The target is the bacterial mRNA interferase YoeB.

Target sequence: MPNGIPVKPLRKDLEVFLSKRGLKQKWVKAKNIFESDLRHPSLHTELLEPRWRGIYSFRLDKTYRALFFITDGKAEVFQITNHYR

Starting minibinder sequence: PSKKNMNKEELEKEVDELIELLRELVEARKKDPFSDESMELMEKVYDKVAEIPLSDEKFKLFHEAFRKVMTTGAEEGRKAVKKFAKEIKELLKQ

The predicted pose of the binder on its target:
Amino acid sequence: MPNGIPVKPLRKDLEVFLSKRGLKQKWVKAKNIFESDLRHPSLHTELLEPRWRGIYSFRLDKTYRALFFITDGKAEVFQITNHYR
Amino acid sequence: PSKKNMNKEELEKEVDELIELLRELVEARKKDPFSDESMELMEKVYDKVAEIPLSDEKFKLFHEAFRKVMTTGAEEGRKAVKKFAKEIKELLKQ
Repeated sequence: MPNGIPVKPLRKDLEVFLSKRGLKQKWVKAKNIFESDLRHPSLHTELLEPRWRGIYSFRLDKTYRALFFITDGKAEVFQITNHYR
Repeated sequence: PSKKNMNKEELEKEVDELIELLRELVEARKKDPFSDESMELMEKVYDKVAEIPLSDEKFKLFHEAFRKVMTTGAEEGRKAVKKFAKEIKELLKQ
């Protein structure tokens, strides 16, 4: 069983978003867990509905989630948000 | 009728509309990728593509462009939409 997959470097605007909200440490922790074990219970990794969009998420904390695509075995985060439904 | 009942002219028109929505999404994200407008345009793109009976090959081209739009800056996003437009229209001629 694969344990985790690599996460591509974040875009600069996402790095700024994390800094402005004091989320950098939470991001580093969640990313390292994800790369080691993407099914780790603290992450709540899931494929969002509708599934054909190919959008996954994992949690940074109780409020924020990272949204990402999986491409060529790597996670590419495109959004970090607290307004997930 | 099935999703394959759309004729070639209708399909090309729907694909042109999808391309325009992708262009709008690129520009909205340039302005503010975290805005309600950007998220709503993302939803509109998905709603539109769901209405078009694309083959798996054509859908794959769309999704590659969409991923670039969502993951890269405006210049790279514009390039991805232009590439998608060229490639999908080439496939539609077959």

All structures here are computed, so every effect on binding is a prediction rather than a measurement.

The first design makes the mutation S55T in a binder loop, where the serine has no stable contact with the target. The modelled interaction gets stronger, and this design becomes the current lead. The threonine makes no lasting contact either, so the contacts do not explain the gain.

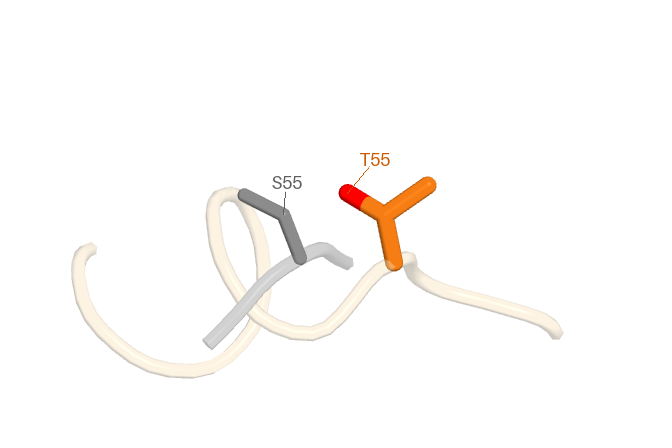
S55T is shown with the old side chain in gray and the new one in orange, with no target residue (blue in close-ups) near enough to draw. Throughout, dashed lines are the polar contacts of just the one model drawn; the text goes by what most predictions agree on, which may be fewer bonds.

In helix 2 of the current lead, E43L replaces a glutamate that forms a salt bridge with target R53. The mutation is predicted to impair binding and is set aside. Leucine only grazes target R53 and Y84, binder M42 loses its contact with Y84, and binder R67 now lies against target T71 and near the like-charged K8. Losing the charge pair is the simplest explanation.

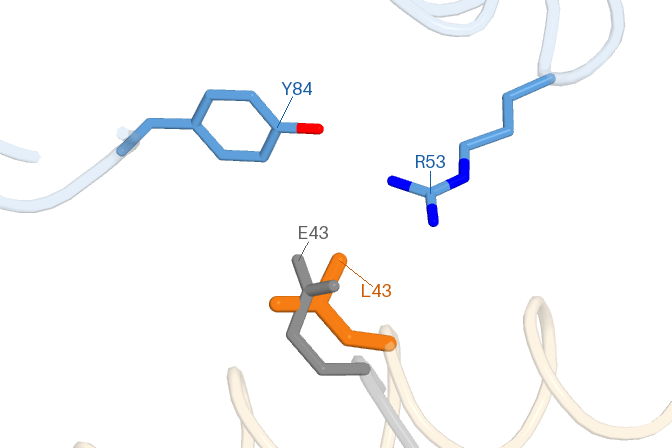
E43L is shown with target R53 and Y84.

F34I changes a binder loop residue whose ring nestles against target D13, L14, F17 and Q79. The modelled interaction gets much weaker, so F34 stays. The variant cannot be placed reliably on the target, which leaves its contacts unknown. A short, branched side chain probably cannot cover the surface that the flat ring spans.

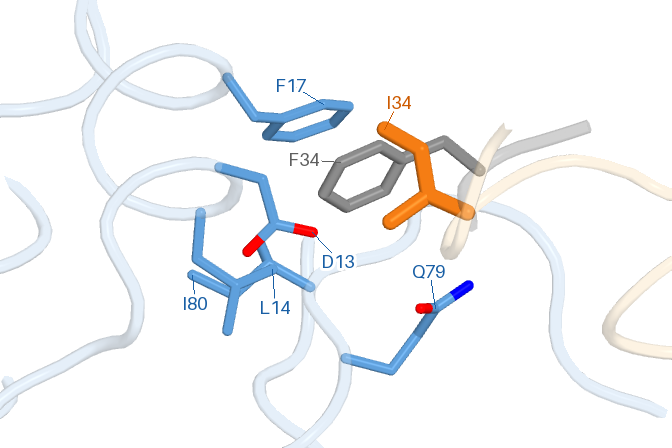
F34I is shown with target D13, L14, F17, Q79 and I80.

Binder M42, in helix 2, rests against target Y84 in the current lead, and the next design carries M42R. This is expected to hurt binding, and the methionine is retained. The arginine sits close to target R85, suggesting repulsion between positive charges. Binder M39 also trades its contact with target Q79 for one with R85.

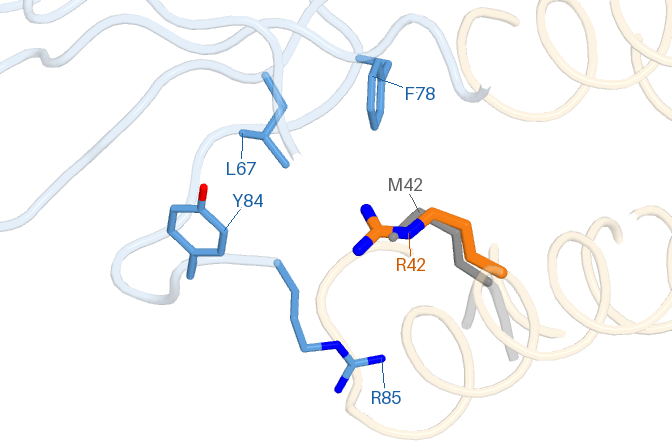
M42R is shown with target L67, F78, Y84 and R85.

H63E alters binder helix 3. The histidine hydrogen-bonds to the backbone of target R53 in the starting model but only brushes that residue in the current lead. The mutation is predicted to improve binding and joins S55T in the current lead. E63 has no persistent target contact, but binder P1 now meets target W52, and binder R67 hydrogen-bonds to the backbone of target I70. The benefit may therefore be indirect.

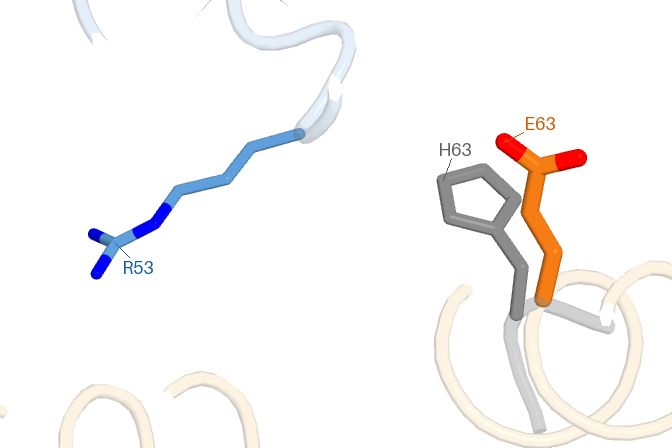
H63E is shown with target R53.

Also in helix 3, F59R replaces a binder ring that lies against target W52. Predicted binding falls sharply, and the design is dropped. Arginine still reaches W52, but binder P1 and A50 lose touch with it, and the salt bridge from binder D47 to target R53 disappears. A flexible, charged side chain seems a poor substitute for a nonpolar ring in this cluster.

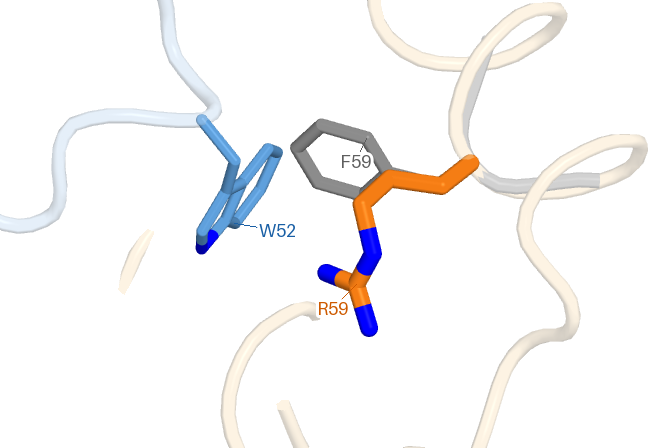
F59R is shown with target W52, with the old binder superimposed on the new pose.

Y46L changes a tyrosine in binder helix 2 that contacts target W52, R53 and I55 and hydrogen-bonds to the R53 backbone. The modelled interaction gets stronger, so the current lead now carries S55T, H63E and Y46L. Leucine keeps the packing against W52 and R53 but gives up I55 and the hydrogen bond, while binder P1 leaves W52. These losses do not account for a gain, though a compact, helix-friendly hydrophobe may simply fit more easily.

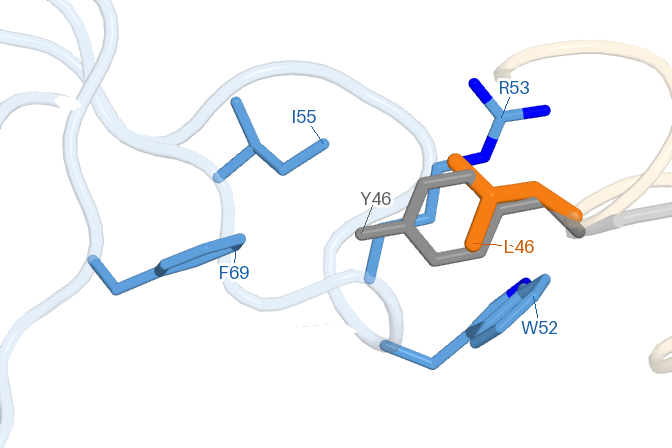
Y46L is shown with target W52, R53, I55 and F69.

F59Y adds a hydroxyl to the binder's helix 3 ring beside target W52. The mutation is expected to hurt binding and is not kept. Tyrosine preserves the W52 contact, and binder M39 gains one with target T81, so the contacts reveal no clear cause. Together with F59R, the result suggests that this site disfavors added polarity.

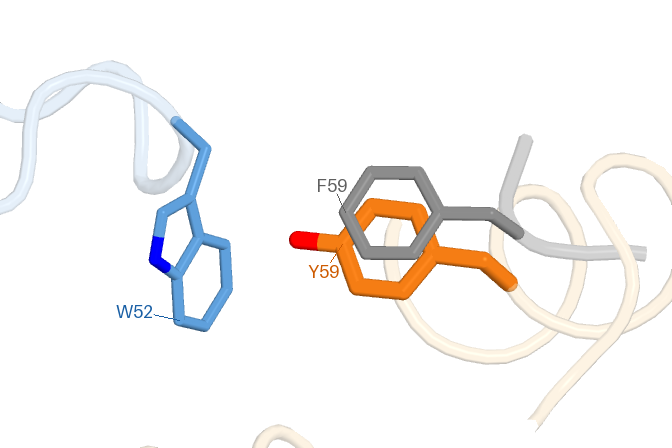
F59Y is shown with target W52.

In binder helix 2, M39Q replaces a methionine that leans on target Q79. The change is predicted to impair binding severely, and M39 remains. No trustworthy bound arrangement emerges for the variant. Glutamine is similar in length to methionine, so the likely problem is its polar amide, which is costly to remove from water.

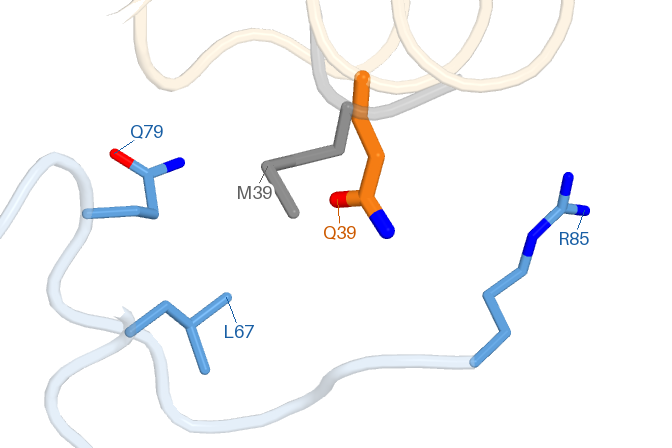
M39Q is shown with target L67, Q79 and R85.

L46P puts proline in place of the binder leucine that sits against target W52 and R53. The modelled interaction becomes far weaker, and the current lead stands. Proline touches both residues, and binder R29 gains a hydrogen bond to target Q79. However, binder E43 loses its salt bridge to R53 and binder A50 leaves W52. Proline lacks a backbone NH and probably distorts helix 2.

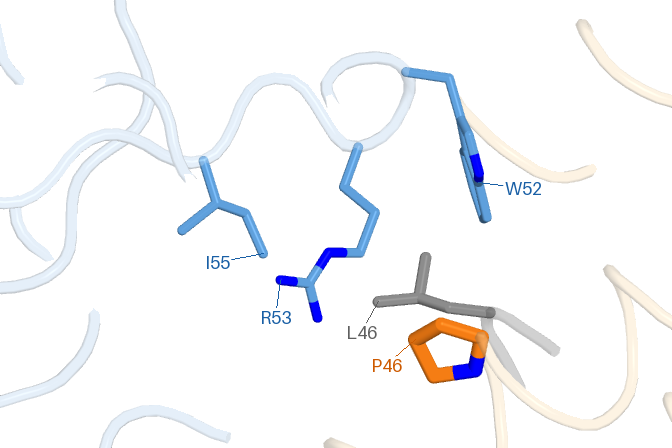
L46P is shown with target W52, R53 and I55.

R67F changes an arginine in binder helix 3 that lies along target F69 and hydrogen-bonds to the backbone of target I70. It is expected to hurt binding greatly and is discarded. The new ring contacts target F69, T71 and E76, but it cannot donate a hydrogen bond. The added packing apparently does not make up for the arginine's polar interaction or charge.

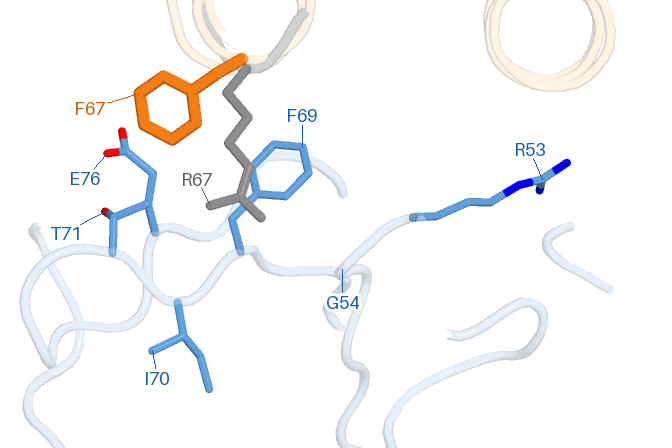
R67F is shown with target residues including F69, I70, T71 and E76.

With L46E, an acid replaces the binder leucine next to target W52 and R53. Predicted binding is much weaker, so leucine stays. Glutamate forms salt bridges with target R53 and R85 and a hydrogen bond with target Y84, and other new contacts appear elsewhere. Yet both it and binder A50 lose W52, while binder E43 and D47 lose their bridges to R53. The new acid seems to displace existing charge pairs while sacrificing nonpolar packing.

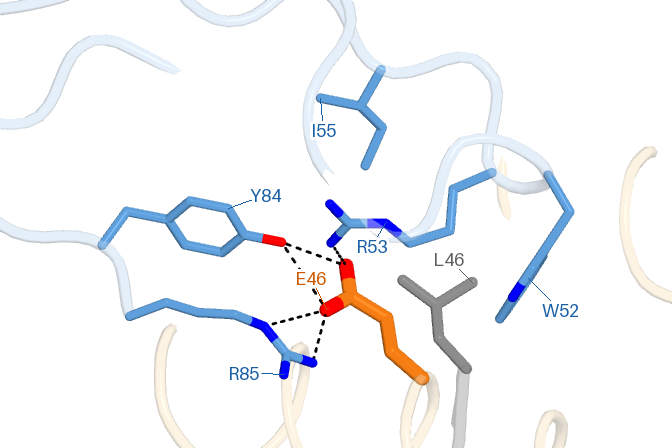
L46E is shown with target W52, R53, I55, Y84 and R85.

L46N swaps the same leucine, with its contacts to target W52 and R53, for a neutral amide of similar size. This is predicted to impair binding heavily and is not adopted. The variant's placement is too uncertain to assign contacts. Because asparagine is uncharged, polarity or its weaker preference for helices may be enough to cause the loss.

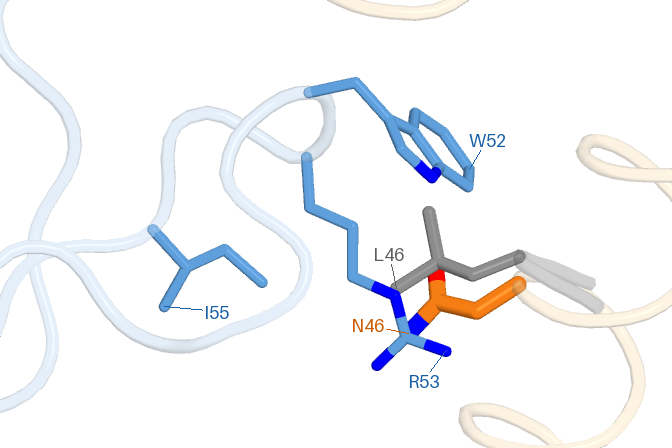
L46N is shown with target W52, R53 and I55, with the variant superimposed on the earlier design's pose.

L46D introduces a short acid where the binder leucine meets target W52 and R53. The modelled interaction gets far weaker, leaving the current lead unchanged. There is no dependable model of the complex. Aspartate is both charged and a poor helix former, and the nearby R53 apparently cannot compensate.

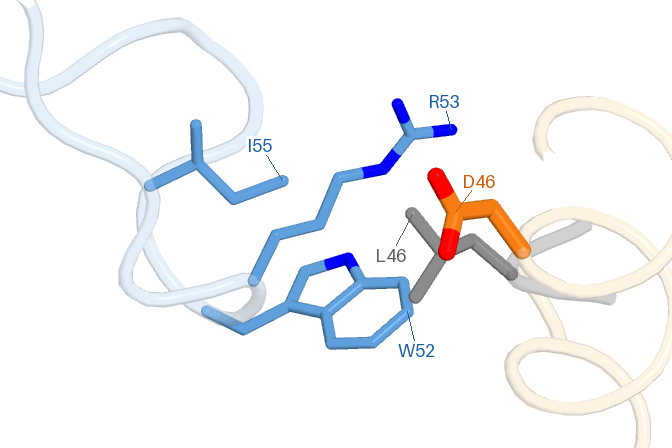
L46D is shown with target W52, R53 and I55, with the variant overlaid on the earlier design's pose.

M70E alters a methionine in binder helix 3 whose side chain contacts target F69 and F78 and whose backbone hydrogen-bonds to target R11. A large loss of binding is predicted, and M70 is retained. The variant finds no well-defined position on the target. Burying a carboxylate against two aromatic rings is likely to be costly.

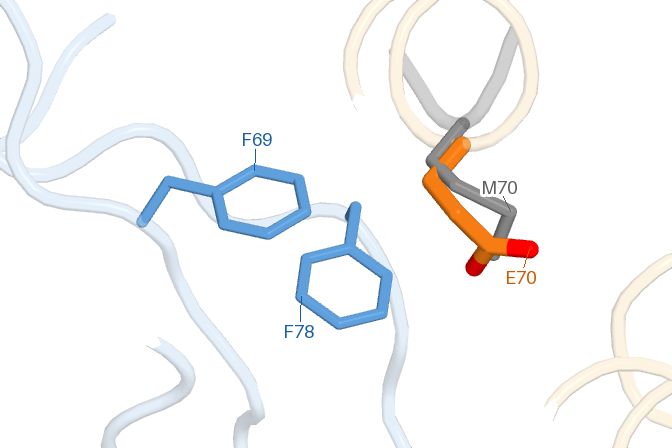
M70E is shown with target F69 and F78.

A50I enlarges a small residue in binder helix 2 that touches target W52. The modelled interaction gets weaker, so alanine stays. Isoleucine touches the same tryptophan, and the contacts give no explanation. Its branched bulk may crowd the site or suit the helix less well.

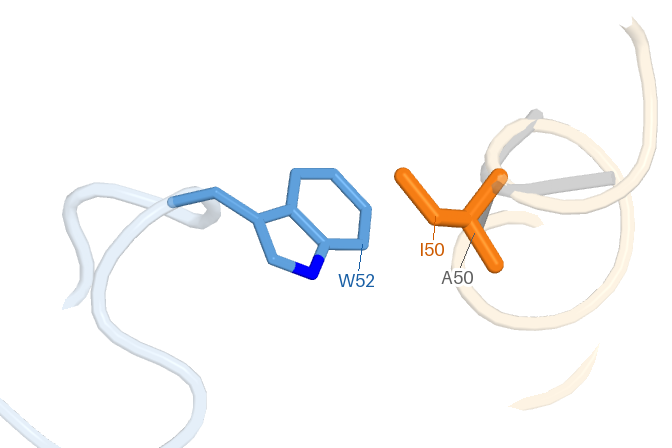
A50I is shown with target W52.

F34L returns to the binder loop ring that spans target D13, L14, F17 and Q79. The mutation is predicted to impair binding and is left out. Leucine holds only L14 and F17, although binder R67 gains a hydrogen bond to target T71. It fares better than isoleucine, but neither seems able to replace the ring's breadth.

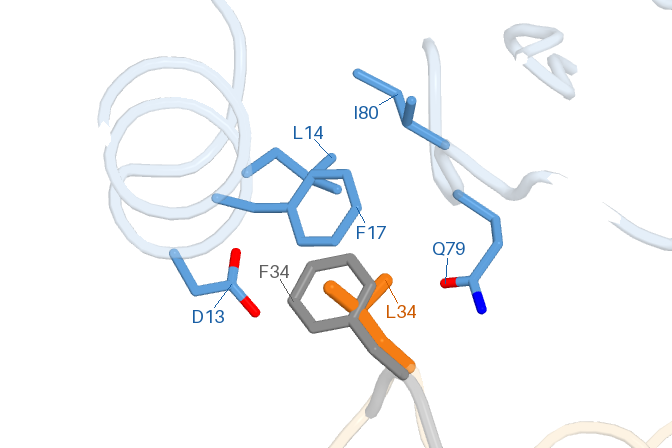
F34L is shown with target D13, L14, F17, Q79 and I80.

In the same loop, P33T replaces a binder proline whose backbone hydrogen-bonds to target Q79. Predicted binding is essentially unchanged, and the current lead keeps P33. Threonine preserves that bond and adds one to target D13, while binder F34 loses contact with Q79. The gain and the loss may cancel.

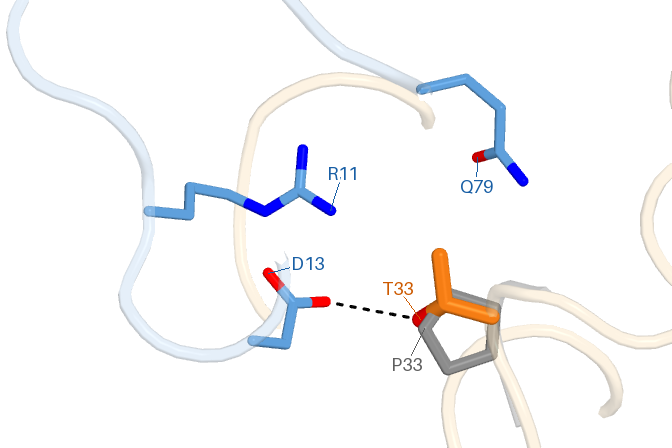
P33T is shown with target R11, D13 and Q79.

D36H changes an aspartate in binder helix 2 that makes only glancing contact with target H83. It is expected to hurt binding and is not carried forward. Histidine touches H83 just as lightly, so the contacts leave the result unexplained. Aspartate often stabilizes the start of a helix, which could matter here.

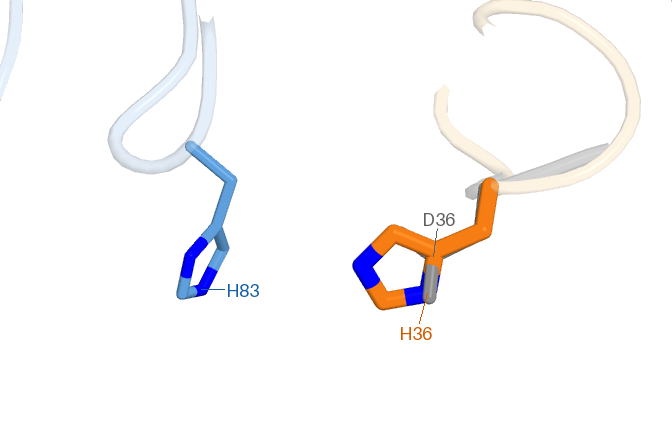
D36H is shown with target H83.

The best design overall combines Y46L, S55T and H63E. Its modelled interaction is much stronger than that of the starting design, and its interface is predicted with confidence.

Final sequence: PSKKNMNKEELEKEVDELIELLRELVEARKKDPFSDESMELMEKVLDKVAEIPLTDEKFKLFEEAFRKVMTTGAEEGRKAVKKFAKEIKELLKQ

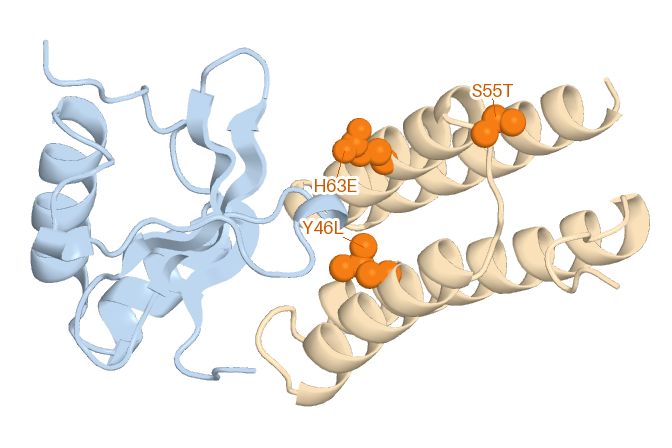
The final complex is shown with the target in pale blue, the binder in pale orange and the side chains changed by Y46L, S55T and H63E as orange spheres.

The predictions favor a binder that covers three patches of YoeB with largely nonpolar side chains. Around target W52, they favor binder L46, V49, a small A50 and an unsubstituted ring at F59, with binder E43 and D47 pairing with the neighboring target R53. Around target F69 and F78, the interface rests on binder F66, M70 and T71, along with R67, which both packs and hydrogen-bonds to the target backbone. Near target L14, F17 and Q79, it calls for the broad ring of binder F34 and a nonpolar M39. Threonine at binder position 55 and glutamate at 63 are also favored, although neither holds a steady target contact.

The models argue against polar replacements at binder positions 39, 46, 59 and 70, even when new salt bridges form, as with L46E. They also disfavor proline at 46, extra bulk at 50, aliphatic residues at 34, histidine at 36 and a positive charge at 42 beside target R85. Nonpolar side chains are not preferred everywhere, however: binder E43 and R67 have polar partners on the target, and the hydrophobic replacement tried at each is predicted to weaken binding.